# Changing a minibinder against a DUF3168 protein

A tryptophan on a β-strand, in the company of several arginines and a loop with two consecutive prolines, marked the binding site on the target, a DUF3168 domain-containing protein from Hyphomicrobiales. However plausible, the structures and binding effects described here were computed, not measured.

Target sequence: MSAAHDLQAAIVAALKADTELVALLGDADRVLDRVPPGRDFPFIAIGRTSIRDWSTDDRTGGEHLVTLRCWSRATSRAEVLAVAERMTAALEGLTGVRGDTRIVSLEPVSSDHGYEPADRAWRATLRFRSLTEPA

Starting binder, 73 residues: SEEEELEEISDEEYERLEEEFYNNAVEFFDYVEKGYILNEKGEFVYDPEVAKEPEKVSLETLLKTFIRAKRAQ

This is the structural model for those sequences.
Amino acid sequence: MSAAHDLQAAIVAALKADTELVALLGDADRVLDRVPPGRDFPFIAIGRTSIRDWSTDDRTGGEHLVTLRCWSRATSRAEVLAVAERMTAALEGLTGVRGDTRIVSLEPVSSDHGYEPADRAWRATLRFRSLTEPA
Amino acid sequence: SEEEELEEISDEEYERLEEEFYNNAVEFFDYVEKGYILNEKGEFVYDPEVAKEPEKVSLETLLKTFIRAKRAQ
């Protein structure tokens, strides 16, 4: 499996295992790579295309930009920020072997948030840098 | 072709289109839940199989279709 696939799987597993994040979301199935059933808010979206090889280095390890997004329809930004903060806490410093990939590091790079009028929802966008190497 | 699409998109253009997709993502999800799926022309078209099981539509597939449609315009 590709490093991006293995990294996505590790991130999804870490998010679903975090009991405080799951409590904020209401259900671990609010961490999604598919169209959300019933438009249940809040939710987190991640798929393999949210993980981009960012390095120009040739082939002994990888550097990835990982983009994660969450949405909330609460009346203020407080819920989306609480979800985003907990996502960061669950993921910061993640390491280990998944499939054929060793995750060397996963560190926050930036975050932003805003209200999206078309969706009538608050959205936060989180970016992480990950270093990987063959396991 | 798949090869032509991959070779012609810059990282900057990909990220711009991905951001455009996600800025409207909840609206797109609402269409899919109602049985509409994005085609290669960028139009939401009714599909009875999607209507039966909208949860089978992956975000990856929907995003890639959106990007291809935007690049074809």

The binder's second helix laid Y22 and V26 against that tryptophan, target W71, while its acidic side chains paired with target arginines. A binder loop and the fourth helix met the target loop around V35. Each design was compared with the current lead, initially this starting binder.

## Design 1: Y22E + P54W

The binder was changed by Y22E + P54W, and predicted binding was severely impaired. Binder Y22 had rested against target R69 and W71, while loop residue P54 only grazed target V35. The variant could not be placed reliably. Losing the aromatic ring was a plausible cause, though the two changes were not separated. Neither was kept.

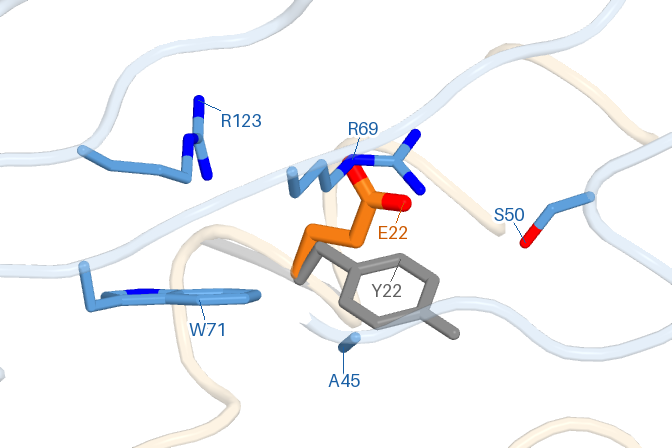
Y22E, overlaid on the earlier pose, with the old side chain gray, the new one orange and target residues, including R69, W71 and R123, blue. These views use one predicted model apiece and draw its polar contacts as dashes; the text counts only contacts that most of the models share.

## Design 2: A25Q + V57H

The predicted consequence of A25Q + V57H for complex formation was a large loss. Binder A25, in helix 2, had lightly touched target W71 and D119; loop residue V57 had packed against target V35 and shared a backbone hydrogen bond with it. No trustworthy complex emerged. Either larger, more polar side chain may have fitted poorly, and both were dropped.

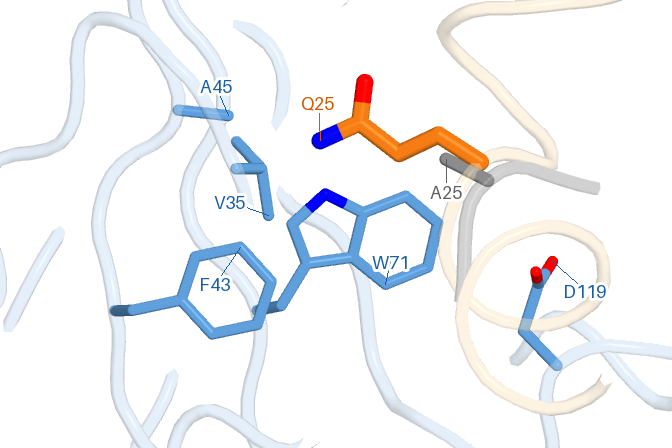
A25Q with target V35, F43, W71 and D119.

## Design 3: N23K

The N23K variant was predicted to gain affinity and became the current lead. In helix 2, N23 had hydrogen-bonded to target R123, whereas lysine only brushed target E116, A118, D119 and R123. Binder Y22 also lost its backbone hydrogen bond to R123. These contacts did not explain the gain, although a positive charge near two target carboxylates may have helped.

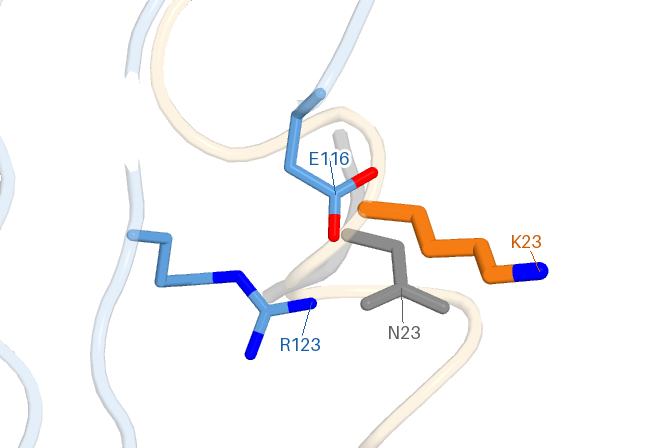
N23K with target E116 and R123.

## Design 4: E60S

In the E60S mutant, modelled binding was roughly preserved. Binder E60, in helix 4, had formed a salt bridge with target R48 and leaned on T49. Serine instead hydrogen-bonded to T49 and the backbone of R48, perhaps compensating for the lost charge pair. The current lead kept E60.

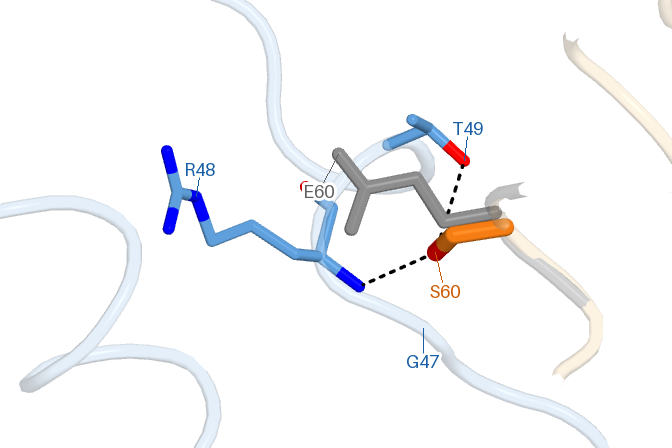
E60S with target G47, R48 and T49.

## Design 5: F29R + P54L

With F29R + P54L, predicted affinity went sharply down. Binder F29, in helix 2, had covered a nonpolar patch of target V35, P36 and F43, while P54 was peripheral. No reliable binding geometry was found. Arginine probably suited that patch poorly, but replacing the loop's rigid proline could also have mattered. The pair was discarded.

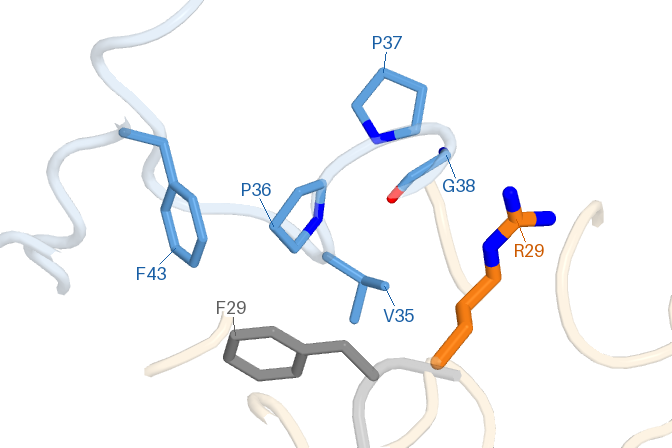
F29R, overlaid on the earlier pose, with target V35, P36 and F43.

## Design 6: E19K + V32I

E19K + V32I was strongly unfavorable for predicted binding and was not retained. Along helix 2, E19 had formed a salt bridge with target R123, despite lying near acidic E116, and V32 had contacted target V35. The variant's position was too uncertain to read. Charge reversal beside an arginine, extra bulk at position 32, or both could have been responsible.

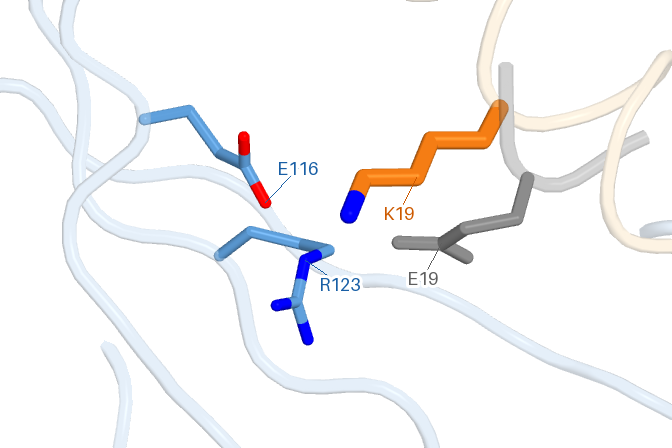
E19K with target E116 and R123.

## Design 7: K23S + N24I

The changes K23S + N24I were followed by impaired binding in the prediction. In helix 2, serine kept lysine's faint contacts, isoleucine settled against target A118, and Y22 regained its backbone hydrogen bond to target R123. Added contacts thus did not ensure improvement; losing the positive charge may have outweighed them. K23 and N24 stayed.

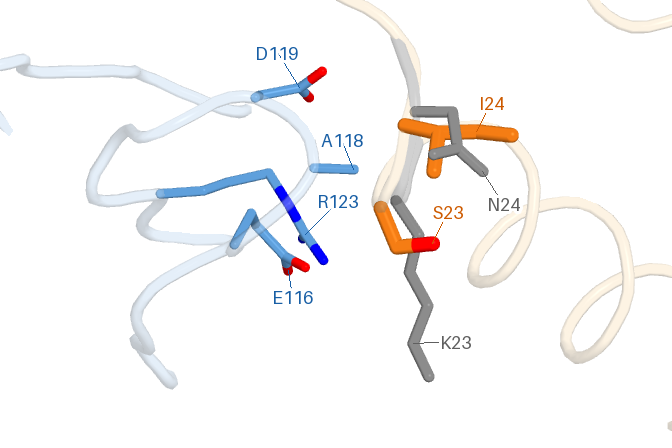
K23S + N24I with target E116, A118, D119 and R123.

## Design 8: Y14W + Y22S

For complex formation, Y14W + Y22S meant a large predicted loss. Binder Y14, in helix 2, had lain against target R52 and hydrogen-bonded to the backbone of T49, while Y22 had covered target R69 and W71. No dependable pose remained, and neither change was kept. Removing the ring at position 22 was again suspect, but so was the bulkier tryptophan.

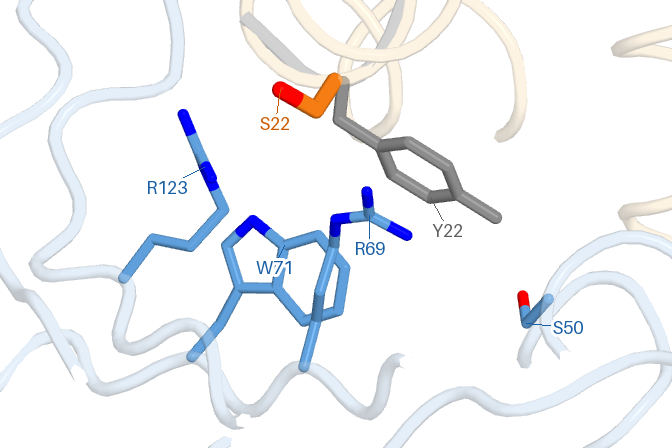
Y22S, overlaid on the earlier pose, with target R69, W71 and R123.

## Design 9: V26F

The V26F variant was expected to keep about the affinity of the current lead. Valine had packed against target F41, W71 and D119; phenylalanine also reached R39 and F43. However, binder F29 lost contact with F43, and binder E27 lost its backbone hydrogen bond to D119. Gains and losses apparently cancelled, and V26 stayed.

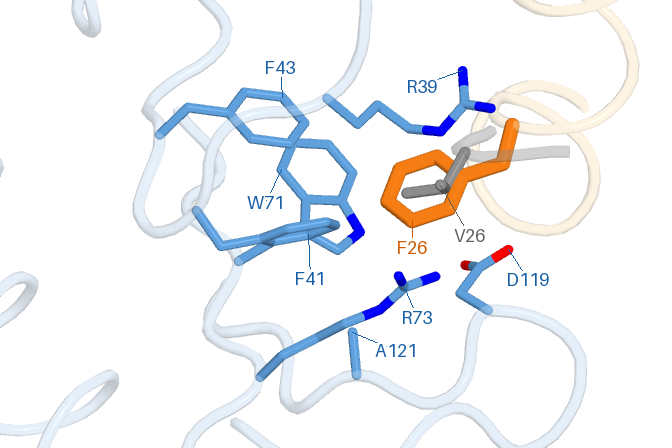
V26F with target R39, F41, F43, W71 and D119.

## Design 10: E60K

In the E60K mutant, computed binding was greatly diminished. The change put a positive charge where helix 4 had paired with target R48, and no credible complex resulted. Since serine had been tolerated here, repulsion or lysine's length was a likelier cause than the missing salt bridge alone. E60 was retained.

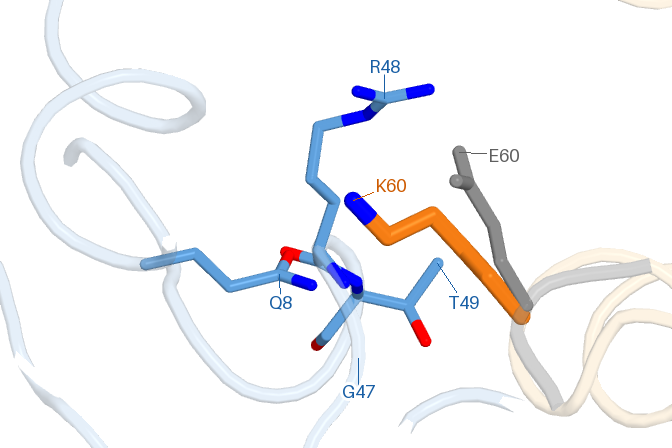
E60K, overlaid on the earlier pose, with target R48 and T49.

## Design 11: Y22F + E55D

With Y22F + E55D, predicted affinity went up, and both changes entered the current lead. Binder F22 still lay against target R69 and W71, suggesting that the tyrosine hydroxyl was dispensable. Loop residue D55, like the glutamate before it, only skimmed target R34 and V35. Binder L63 gained contact with target T49, but neither change could be credited alone.

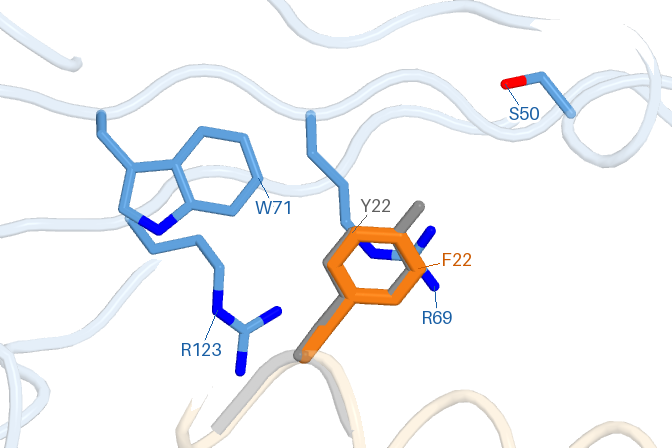
Y22F with target S50, R69, W71 and R123.

## Design 12: E27V + F29L

E27V + F29L was favorable for predicted binding, and the pair was carried forward. In helix 2, V27 kept the backbone hydrogen bond to target D119 and added nonpolar contact with A118. L29 lay against target P37 and R39, whereas phenylalanine had covered V35, P36 and F43.

Other contacts shifted too. Binder V32 moved from target V35 to P37, binder S58 met target R34, and binder L59 replaced V57 as the backbone partner of V35. The gain may have reflected this wider rearrangement.

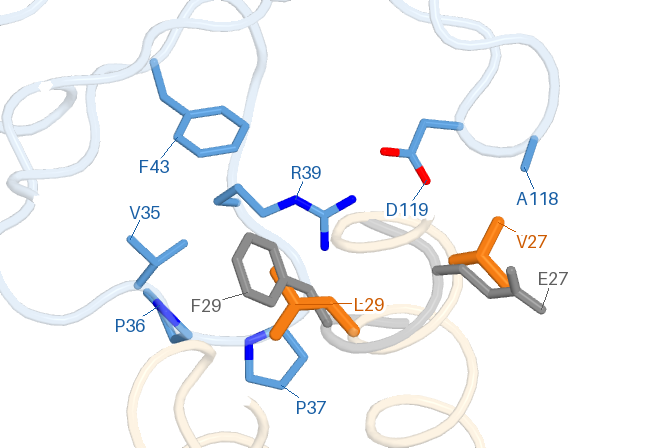
E27V + F29L with target V35, P36, P37, R39, F43, A118 and D119.

## Design 13: V32I

The binder was changed by V32I alone, and severe impairment of modelled binding followed. Isoleucine contacted target V35 instead of P37. Binder L59 and E60 lost their hydrogen bonds to the V35 backbone, and binder S58 left target R34, although E60 regained its salt bridge with target R48. One extra carbon apparently upset the fit along the target loop, so valine stayed.

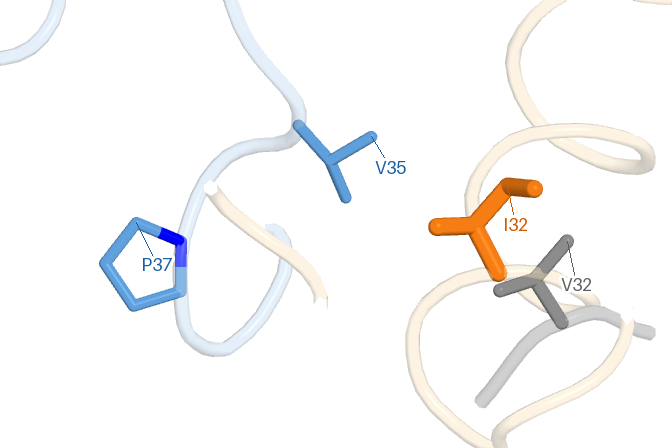
V32I with target V35 and P37.

## Design 14: E33D

The computed consequence of E33D for complex formation was a loss. In helix 2, E33 had rested on target P37; the shorter aspartate formed a salt bridge with target R39 instead. Binder L29 and V32 also left P37. The new charge pair seemingly did not repay that lost packing, and E33 remained.

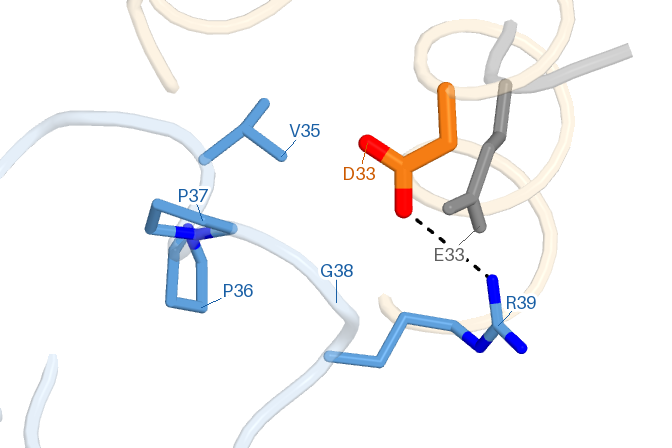
E33D with target V35, P37 and R39.

## Design 15: N24R + V27M

The N24R + V27M variant was predicted to roughly match the current lead's affinity and was not adopted. Binder position 24 still hardly reached target A118 and D119, while methionine reproduced valine's contacts with them. A new salt bridge between binder E15 and target R52 brought no evident net benefit.

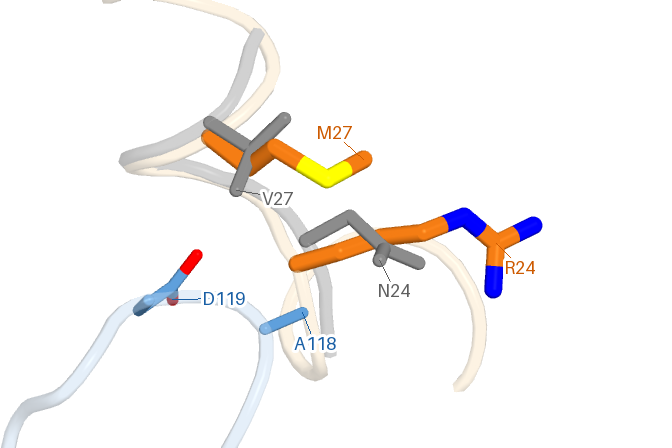
N24R + V27M with target A118 and D119.

## Design 16: V32P

In the V32P mutant, predicted binding was greatly diminished. Valine had packed against target P37, but the proline variant could not be positioned with confidence and was dropped. Proline lacks the backbone amide hydrogen used in helical bonding, so it may have distorted helix 2.

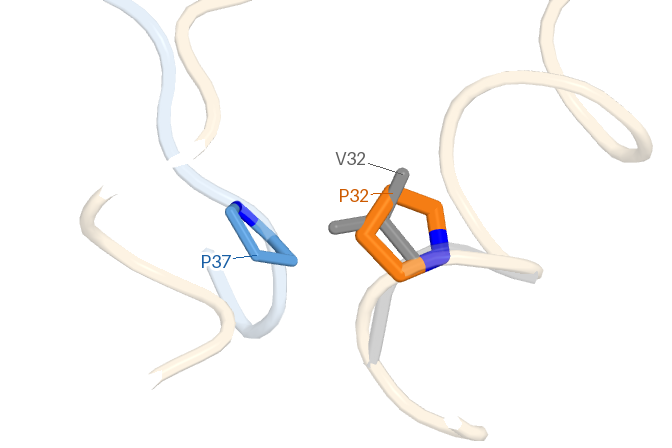
V32P, overlaid on the earlier pose, with target P37.

## The final binder: Y22F + N23K + E27V + F29L + E55D

Design 12 was the best overall, with a confidently modelled interface and far better predicted binding than the starting binder.

Final sequence: SEEEELEEISDEEYERLEEEFFKNAVVFLDYVEKGYILNEKGEFVYDPEVAKEPDKVSLETLLKTFIRAKRAQ

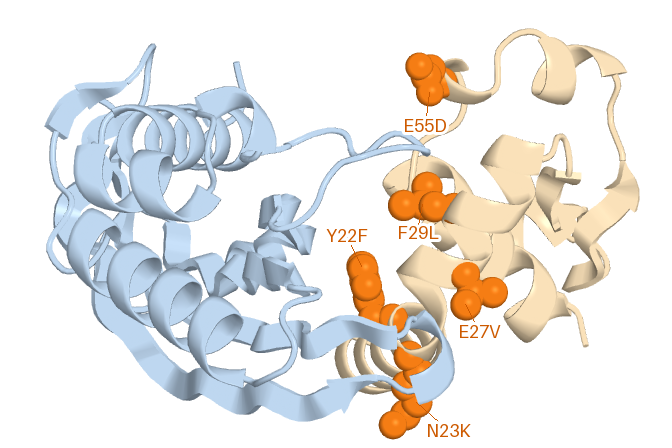
The final complex, with the target pale blue, the binder pale orange and side chains that differ from the start as orange spheres.

The predictions favored an aromatic ring at binder position 22 against target R69 and W71, lysine at 23 near target E116 and D119, and nonpolar side chains at 26 and 27, where larger ones were tolerated without benefit. Around target P37, they favored leucine at 29, valine at 32 and glutamate at 33. Binder D11, E18, E19 and D30 supplied acidic partners for target arginines, while binder D55, K56 and residues 58 to 60 held target R34 and V35, largely through hydrogen bonds involving the backbone.

The clearest things to avoid were isoleucine or proline at 32, lysine at 60 and, less severely, aspartate at 33. On the weaker evidence of paired changes, the predictions also disfavored removing the ring at 22, placing positive charge at 19 or 29, and putting larger polar side chains at 25 or 57.